# Fitting an antibody to a bacterial ester cyclase

A phenylalanine juts from a helix of this bacterial ester cyclase, with a proline-rich loop on one side and a patch of methionines on the other. Our binder, an antibody Fv with a heavy chain (HC) and a light chain (LC), sits over that ring.

Target: MRRFIDEVWNKGNVDVADEIFHPEASSPSAPALPLGAEGVKFIVKMMRDAFSDYWMEITHIVAEDDRVAARFRQGGTHDGDLMGIAPTGKKVEWTEIGVLRIADGKVVESWYDVDMLGLMGQLGVGGSGGGN

Starting antibody: VH: EVKLVESGGGLVQPGGSLKLSCATSGFTFSNYYMYWVRQNSEKRLEWVAFIMKNDDLSFYADIVKGRFTISRDNAKNTLYLQMSRLKSEDTAMYYCTRSKPTFFSNGVLLLHPDDWGQGTLVTVSA VL: DIQMTQTTSSLSASLGDRVTISCRASQDNGRLLNWYQQKPDGTVKLLIFYADILRSGVPSRFSGSGSGTDYSLTISNLEQEDIATYFCQQYLKGRRTFGGGTKLEIL

Backbone model:
Amino acid sequence: MRRFIDEVWNKGNVDVADEIFHPEASSPSAPALPLGAEGVKFIVKMMRDAFSDYWMEITHIVAEDDRVAARFRQGGTHDGDLMGIAPTGKKVEWTEIGVLRIADGKVVESWYDVDMLGLMGQLGVGGSGGGN
Amino acid sequence: EVKLVESGGGLVQPGGSLKLSCATSGFTFSNYYMYWVRQNSEKRLEWVAFIMKNDDLSFYADIVKGRFTISRDNAKNTLYLQMSRLKSEDTAMYYCTRSKPTFFSNGVLLLHPDDWGQGTLVTVSA
Amino acid sequence: DIQMTQTTSSLSASLGDRVTISCRASQDNGRLLNWYQQKPDGTVKLLIFYADILRSGVPSRFSGSGSGTDYSLTISNLEQEDIATYFCQQYLKGRRTFGGGTKLEIL
């Protein structure tokens, strides 16, 4: 887990994902993404394109049987297009929880829940227009 | 007005090469993901290749991997497809298309080609 | 890969009719499904994405429905300009596949 965050997310060394993820690893919570490491590379590049100073850190990590669960803090300055949202210049921070299933030393399934309401509220999307 | 204009198609022998271009205007090219989609003589549509906003991460249909290379020049607002070791099965009308990744409220990432070019015809025959 | 089947390859109807074009996936694709219109001149337009969201600028007589493996495109009050071939397309797991198309002709 920690090598994945440090190399892939924080440094942008996306090819490290090929060592960590099974080629057909699924992500049921992100069904549009390619399987395995290709999906990971896609999402990492998307986020780093939107936040040039992107960072992520593990706040909590637990393991049980073949599952690893972690809570993350992540953030950056919104200086690129993020899923149709033009750059706002705002510095933001949000959280995520992920669960990974491990088999034969590789990730074979992953689930993610991201605080998207928190992120979008900080960016001024979703009804944060002019005050009353 | 959004415009996508493909060019570079033509007649080529099996084993040959072609480079397709898609000149774009009317939108901020660097904010869009880009695709090549082809339509064969049986009118079946097939995805060919996909490139993110920068020329550093690309995805390919299995049937073209290792033979085709998608690339883009954001300074020229142009998408490219370098095709090598062409086969008769590659005969098709090649369309360039764009999408902007969109977050749907239930957390699903939406990727849909919204505007398409007119196509350029590639014919591979002996 | 997910196979997309449009069982009806050709459909005839009259002006003002309501038609439904079906699309079946070989497995549940989570509503990651788009509908395209290809006019006889070869022009392709996106009509509907995410199974039932109408693209801005597309007439409201077009609608999409479905989930799981079964999806439909419905066209109400057919007009002459609706003469076209209609394709469904899915993109589950980054794998993009198209149906074989349904050609709509107006009598």
């Amino acid at each position: 887990m920690r090598r994945f965050i440090d190399e892939v997310w924080n440094k942008g060394n996306v090819d490290v994902a090929d060592e960590i993820f099974h080629p057909e690893a699924s992500s049921p919570s992100a069904p549009a993404l390619p399987l395995g490491a290709e999906g990971v590379k896609f999402i990492v590049k998307m986020m780093r394109d939107a936040f040039s100073d992107y960072w992520m850190e593990i706040t909590h990590i637990v393991a049980e049987d073949d599952r690893v669960a972690a809570r993350f803090r992540q953030g950056g300055t919104h200086d690129g297009d993020l899923m149709g949202i033009a750059p706002t210049g705002k510095k933001v921070e949000w959280t995520e929880i992920g669960v990974l299933r491990i088999a034969d030393g590789k990730v074979v399934e992953s689930w993610y829940d991201v605080d998207m309401l928190g992120l979008m509220g900080q960016l001024g999307v979703g009804g944060s227009g002019g005050g009353n | 007005e959004v415009k996508l204009v493909e060019s570079g198609g033509g007649l080529v022998q099996p084993g040959g090469s072609l480079k397709l271009s898609c000149a774009t205007s009317g939108f901020t090219f660097s904010n869009y993901y880009m695709y090549w989609v082809r339509q064969n003589s049986e009118k079946r549509l097939e995805w060919v290749a996909f490139i993110m906003k920068n020329d550093d991460l690309s995805f390919y249909a299995d049937i073209v991997k290792g033979r085709f290379t998608i690339s883009r020049d954001n300074a020229k607002n142009t998408l490219y497809l370098q095709m090598s070791r062409l086969k008769s099965e590659d005969t098709a009308m090649y369309y360039c298309t764009r999408s902007k990744p969109t977050f749907f409220s239930n957390g699903v990432l939406l990727l849909h080609p919204d505007d398409w070019g007119q196509g350029t015809l590639v014919t591979v025959s002996a | 890969d997910i196979q997309m089947t449009q069982t009806t390859s050709s459909l005839s109807a009259s002006l003002g009719d309501r038609v439904t074009i079906s699309c079946r996936a070989s497995q549940d694709n989570g509503r990651l499904l788009n509908w395209y219109q290809q006019k006889p001149d070869g022009t392709v337009k996106l009509l509907i994405f995410y199974a039932d969201i109408l693209r801005s600028g597309v007439p409201s007589r077009f609608s999409g429905s479905g989930s799981g493996t079964d999806y439909s495109l419905t066209i109400s009050n057919l007009e002459q300009e609706d003469i076209a071939t209609y394709f469904c397309q899915q993109y589950l797991k980054g794998r993009r596949t198209f149906g074989g198309g349904t050609k709509l002709e107006i009598l």

Residues are numbered sequentially along each chain, and any without an HC or LC label belong to the target. The phenylalanine is Phe42. Every structure here is modelled, and every verdict on binding is a computed judgment of the interface rather than a measurement. Each design is built from, and compared with, the best so far: the working design.

## 1. LC K93N

Problem: LC Lys93, in CDR-L3, makes a backbone hydrogen bond with Pro31 and rests against Leu35. Will the target be bound less tightly after K93N?

Solution: No, more tightly, the prediction says. LC Asn93 keeps the same contacts, so they don't explain the gain. Elsewhere, HC Asn31 meets Asp81 while HC Lys100 loses its salt bridge there. The swap enters the working design.

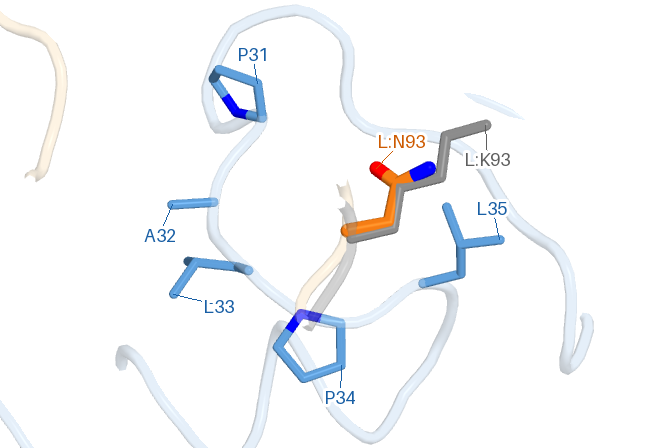
LC K93N beside target residues Pro31 to Leu35, with the old side chain gray, the new one orange and the target blue. Each close-up shows one of several predicted models, with close polar atoms joined by dashes; the text follows the consensus of the predictions, so the two can differ.

## 2. HC F50I and LC N93F

Problem: HC Phe50, in CDR-H2, leans on Phe42, and LC Asn93 meets Pro31 and Leu35. Is the F50I and N93F variant an improvement or a regression?

Solution: A predicted regression. LC Phe93 keeps the backbone bond and adds packing against Pro31, but HC Ile50 only grazes Phe42. Losing ring-to-ring contact is a plausible cost, though this design can't separate the swaps. Neither stays.

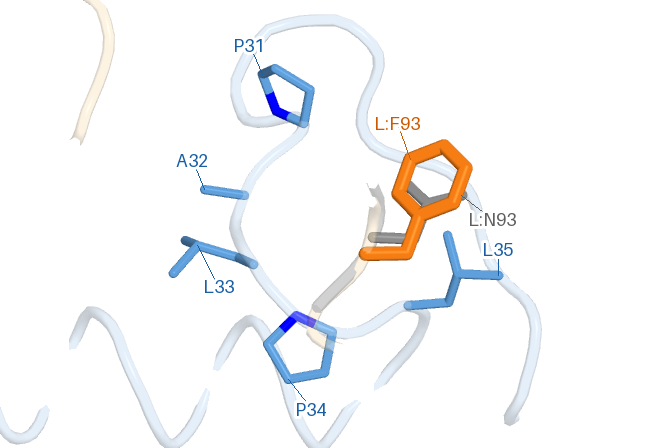
LC N93F with the target loop from Pro31 to Leu35.

## 3. LC G94F

Problem: LC Gly94, in CDR-L3, offers only a backbone hydrogen bond to Ala32. Does binding get worse or better with G94F?

Solution: Better, by the model's estimate. The bond survives, and the new ring lies against Leu33, Pro34 and Phe42. It probably covers greasy surface that glycine leaves bare. LC Phe94 joins the working design.

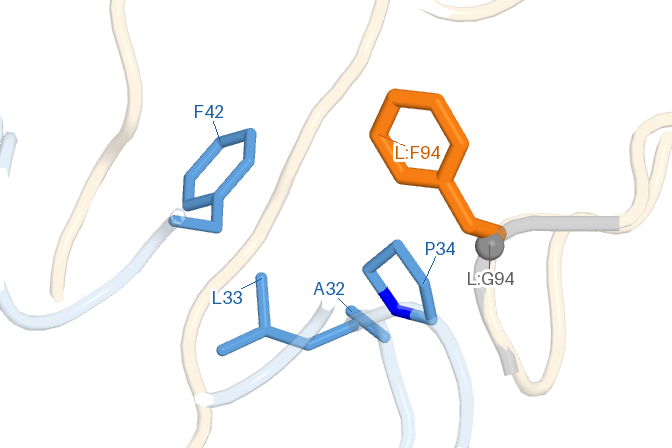
LC G94F with target Ala32, Leu33, Pro34 and Phe42.

## 4. LC F94Y

Problem: LC Phe94 now spans Leu33, Pro34 and Phe42. Is the antibody a worse binder after F94Y?

Solution: Yes, it is predicted to bind worse. Tyrosine holds the Ala32 bond and the loop contacts but loses Phe42. Its hydroxyl finds no hydrogen-bond partner on the target and may sit awkwardly in these nonpolar surroundings. Phenylalanine stays.

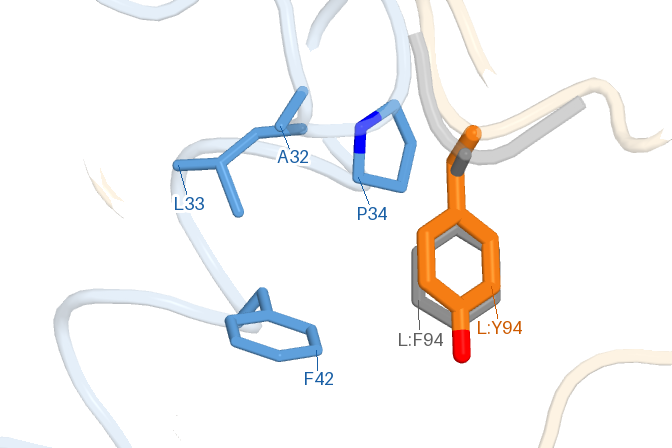
LC F94Y with target Ala32, Leu33, Pro34 and Phe42.

## 5. HC Y33I and LC N93A

Problem: HC Tyr33, in CDR-H1, presses against Phe42, while LC Asn93 holds Pro31 and Leu35. Will the grip loosen after Y33I and N93A?

Solution: Yes, the predicted binding is far weaker. The model can't place this antibody reliably, so there are no new contacts to read. Removing an aromatic neighbor of Phe42 may be responsible, but either swap could contribute. Both are dropped.

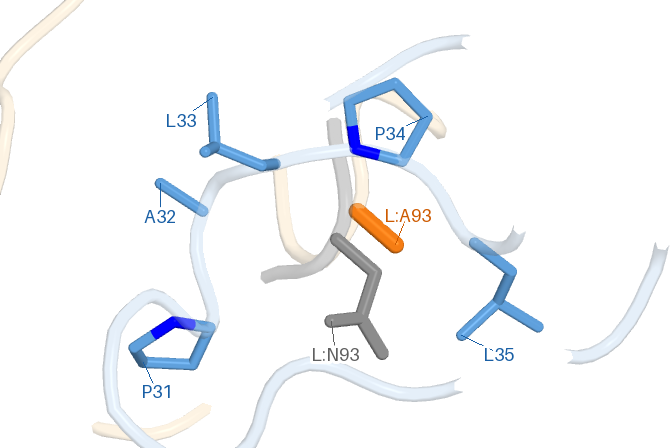
LC N93A with target residues Pro31 to Leu35.

## 6. LC L32I

Problem: LC Leu32, in CDR-L1, touches Pro31 and Ala32. For binding, is L32I a step forward or back?

Solution: Neither; it is computed to perform on par. Isoleucine keeps Pro31 and slips off Ala32, while HC Val108 reaches Pro31. A similarly sized greasy side chain seems to serve about as well here. The working design keeps leucine.

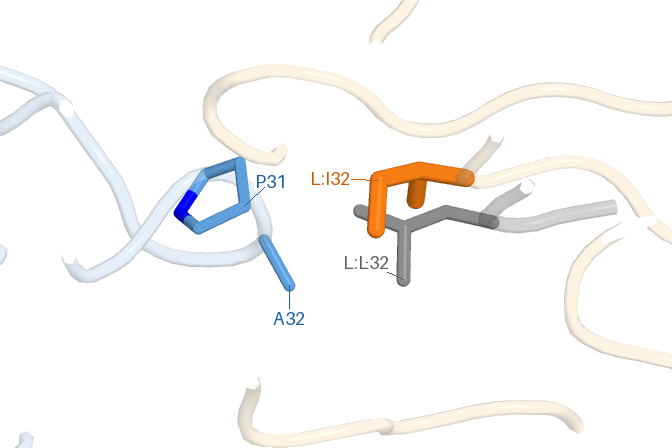
LC L32I with target Pro31 and Ala32.

## 7. HC F59N

Problem: HC Phe59, in CDR-H2, stretches across Pro34, Glu38 and Phe42. Can you tell whether F59N makes binding worse or better?

Solution: Worse, according to the prediction. Asparagine makes no lasting contact with the target. It is probably too short and polar to replace a ring that bridges loop and helix, and the swap is discarded.

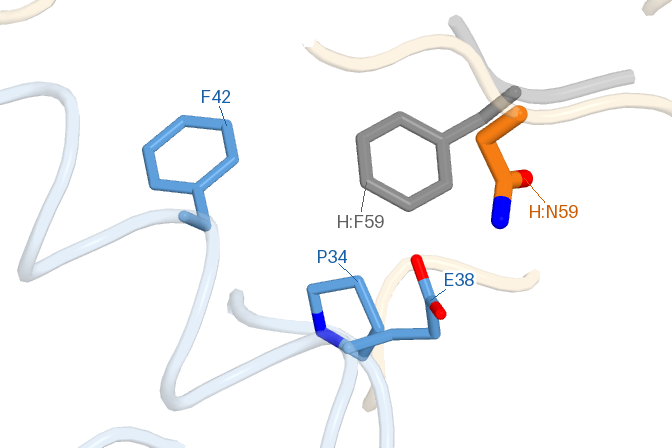
HC F59N with target Pro34, Glu38 and Phe42.

## 8. HC F50I

Problem: HC Phe50 still leans on Phe42. With F50I alone, is this a worse binder than the working design?

Solution: Yes, it binds worse in the model. Isoleucine has no stable hold on the target, and HC Leu57 also lets go of Phe42. Being hydrophobic is apparently not enough without the ring's reach. This suggests F50I also hurts design 2. HC Phe50 remains.

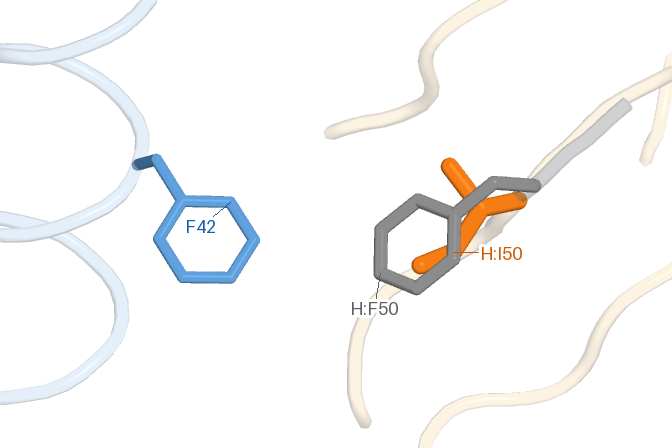
HC F50I with target Phe42.

## 9. LC L32I and LC F94S

Problem: LC Leu32 touches Pro31 and Ala32, and LC Phe94 covers Leu33, Pro34 and Phe42. Will the target be held less tightly after L32I and F94S?

Solution: Yes, weaker binding is expected. LC Ile32 keeps both contacts. Serine adds a hydrogen bond to the Ala32 backbone and still meets Pro34, but gives up Leu33 and Phe42. Since L32I alone is about neutral, the likely cause is lost packing that the extra bond can't repay. Neither swap is kept.

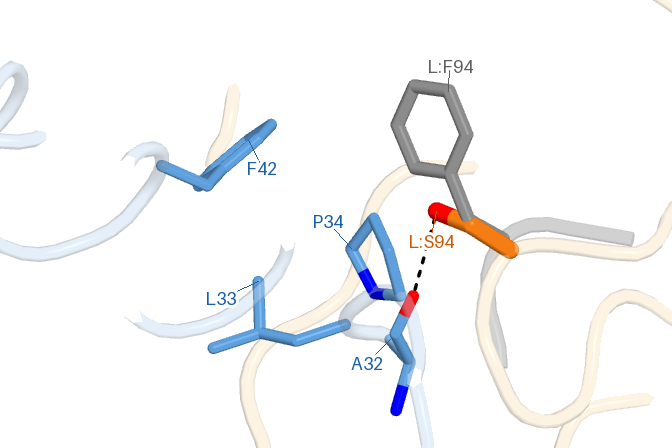
LC F94S with target Ala32, Leu33, Pro34 and Phe42.

## 10. HC K100Q and HC F103L

Problem: In CDR-H3, HC Lys100 forms a salt bridge with Asp81 and touches Gly84, while HC Phe103 lies against Met83 and Met116. Do K100Q and F103L amount to an improvement or a regression?

Solution: A predicted improvement. Leucine keeps both methionines, and glutamine only brushes Asp81 and Gly84. HC Lys53 takes over the salt bridge, HC Val108 reaches Pro31, and LC Phe94 loses Phe42. Leucine may nestle better among flexible methionines, or Asp81 may need just one lysine nearby, but neither swap is tested alone. Both are carried forward.

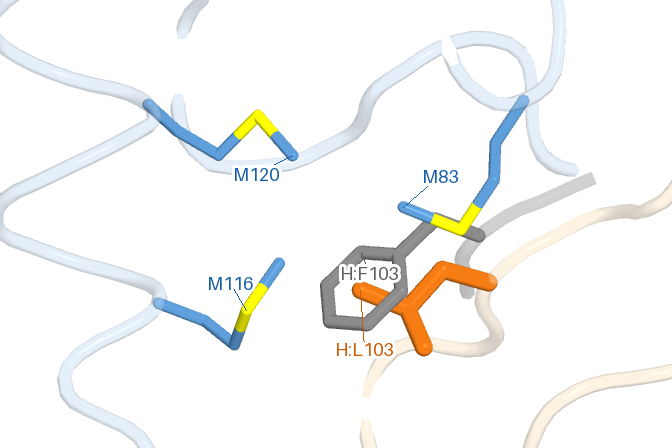
HC F103L with target Met83, Met116 and Met120.

## 11. LC F94G

Problem: LC Phe94 now rests on Leu33 and Pro34 and bonds to Ala32. Does going back with F94G make binding worse or better?

Solution: Worse, most likely, going by the model. Only the backbone bond remains. The ring thus seems valuable for covering the loop even when it doesn't touch Phe42, and it stays.

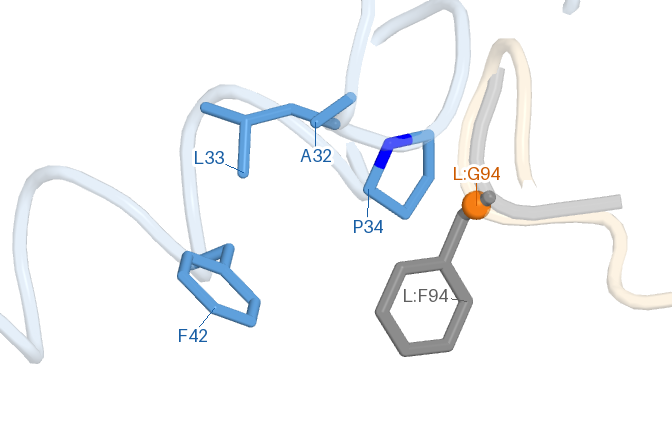
LC F94G with target Ala32, Leu33, Pro34 and Phe42.

## 12. HC S105P and LC F94G

Problem: HC Ser105, in CDR-H3, has no regular partner on the target, and LC Phe94 lies on Leu33 and Pro34. Is the binder worse after S105P and F94G?

Solution: Yes, it is computed to bind worse. Proline finds no partner either, and glycine again uncovers the loop. HC Pro101 also leaves Met46, and HC Val108 leaves Pro31. F94G could account for the decline, so the proline's own effect is unclear. Both are set aside.

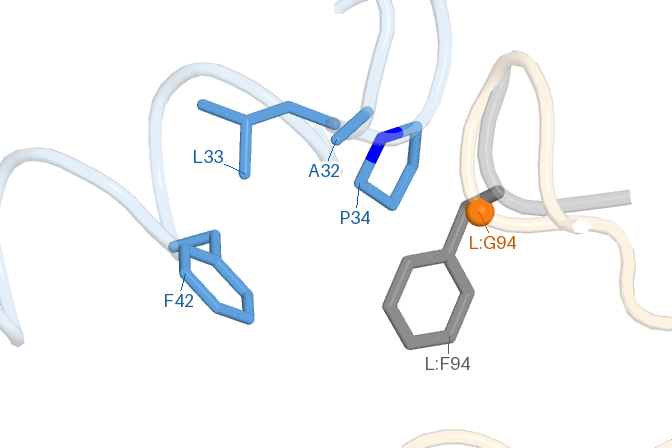
LC F94G, here paired with HC S105P, beside target Ala32, Leu33, Pro34 and Phe42.

## 13. HC L57Y and HC L111S

Problem: HC Leu57, in CDR-H2, touches Lys41 and Phe42, and HC Leu111, in CDR-H3, also meets Phe42. Will binding be less tight after L57Y and L111S?

Solution: Yes, far less tight in the prediction. Tyrosine hydrogen-bonds to Glu38 and lies along Glu38, Phe42 and Lys45, but serine falls out of contact. A gap beside Phe42 is a reasonable suspect, although the bulkier tyrosine may share the blame. Both leucines stay.

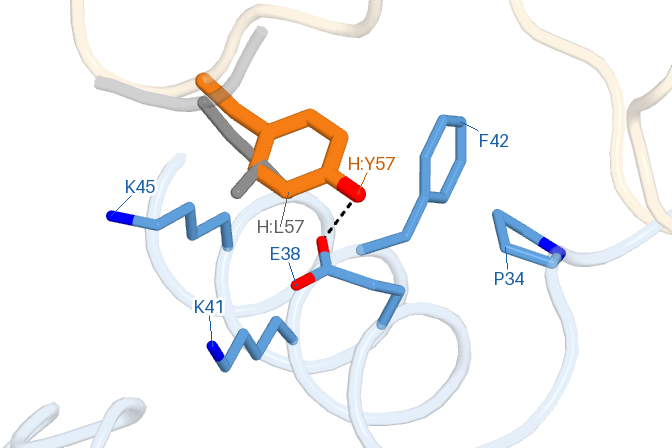
HC L57Y with target Pro34, Glu38, Lys41, Phe42 and Lys45.

## 14. HC P101K and LC L92F

Problem: HC Pro101, in CDR-H3, sits against Met46, and LC Leu92, in CDR-L3, against Pro31. Are P101K and L92F a gain or a loss for binding?

Solution: A predicted loss. Lysine trades Met46 for a salt bridge with Asp81 and contact with Met83 and Gly84. Phenylalanine keeps Pro31, but nearby LC Phe94 loses its backbone bond to Ala32. That break, or a CDR-H3 loosened without its proline, could outweigh the new contacts. Neither swap is adopted.

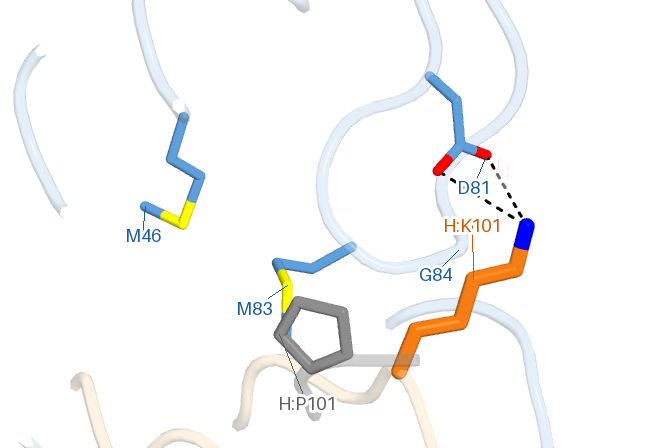
HC P101K with target Met46, Asp81, Met83 and Gly84.

## What this target wants

The best overall is design 10, carrying LC K93N, LC G94F, HC K100Q and HC F103L. It is predicted to bind far better than the starting antibody, with moderate confidence in the modelled interface.

Final antibody: VH: EVKLVESGGGLVQPGGSLKLSCATSGFTFSNYYMYWVRQNSEKRLEWVAFIMKNDDLSFYADIVKGRFTISRDNAKNTLYLQMSRLKSEDTAMYYCTRSQPTLFSNGVLLLHPDDWGQGTLVTVSA VL: DIQMTQTTSSLSASLGDRVTISCRASQDNGRLLNWYQQKPDGTVKLLIFYADILRSGVPSRFSGSGSGTDYSLTISNLEQEDIATYFCQQYLNFRRTFGGGTKLEIL

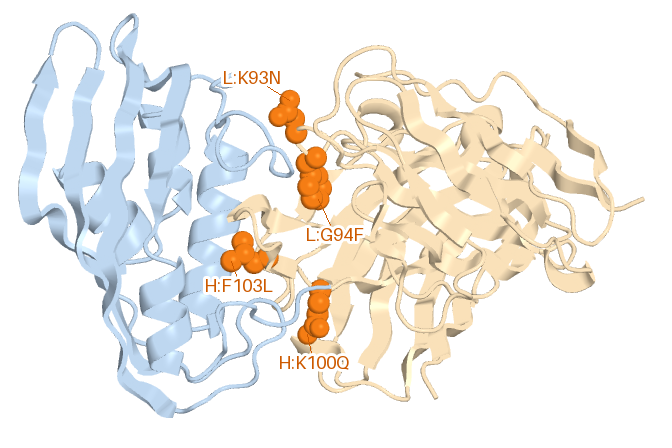
The whole final complex, with the target pale blue, the antibody pale orange and the side chains that differ from the start as orange spheres.

The predictions favor a hydrophobic collar around Phe42. The clearest evidence is for the rings of HC Phe50 and HC Phe59. HC Tyr33, HC Leu57 and HC Leu111 also look worth keeping, though each is changed only in a pair.

Along the loop from Pro31 to Leu35, they favor backbone hydrogen bonds from LC positions 93 and 94, with asparagine over lysine at 93 and phenylalanine at 94 covering Leu33 and Pro34. LC position 32 accepts leucine or isoleucine.

Across the site, the favored design sets HC Pro101 against Met46 and HC Leu103 against Met83 and Met116, with neutral glutamine at HC position 100. Its polar anchors, never swapped, are HC Lys53 with Asp81, HC Asn54 with Asp49, and HC Asp56 with Lys45.

The predictions argue against shrinking the side chains around Phe42, putting glycine, serine or tyrosine at LC position 94, or giving up snug hydrophobic contact for an extra hydrogen bond or salt bridge.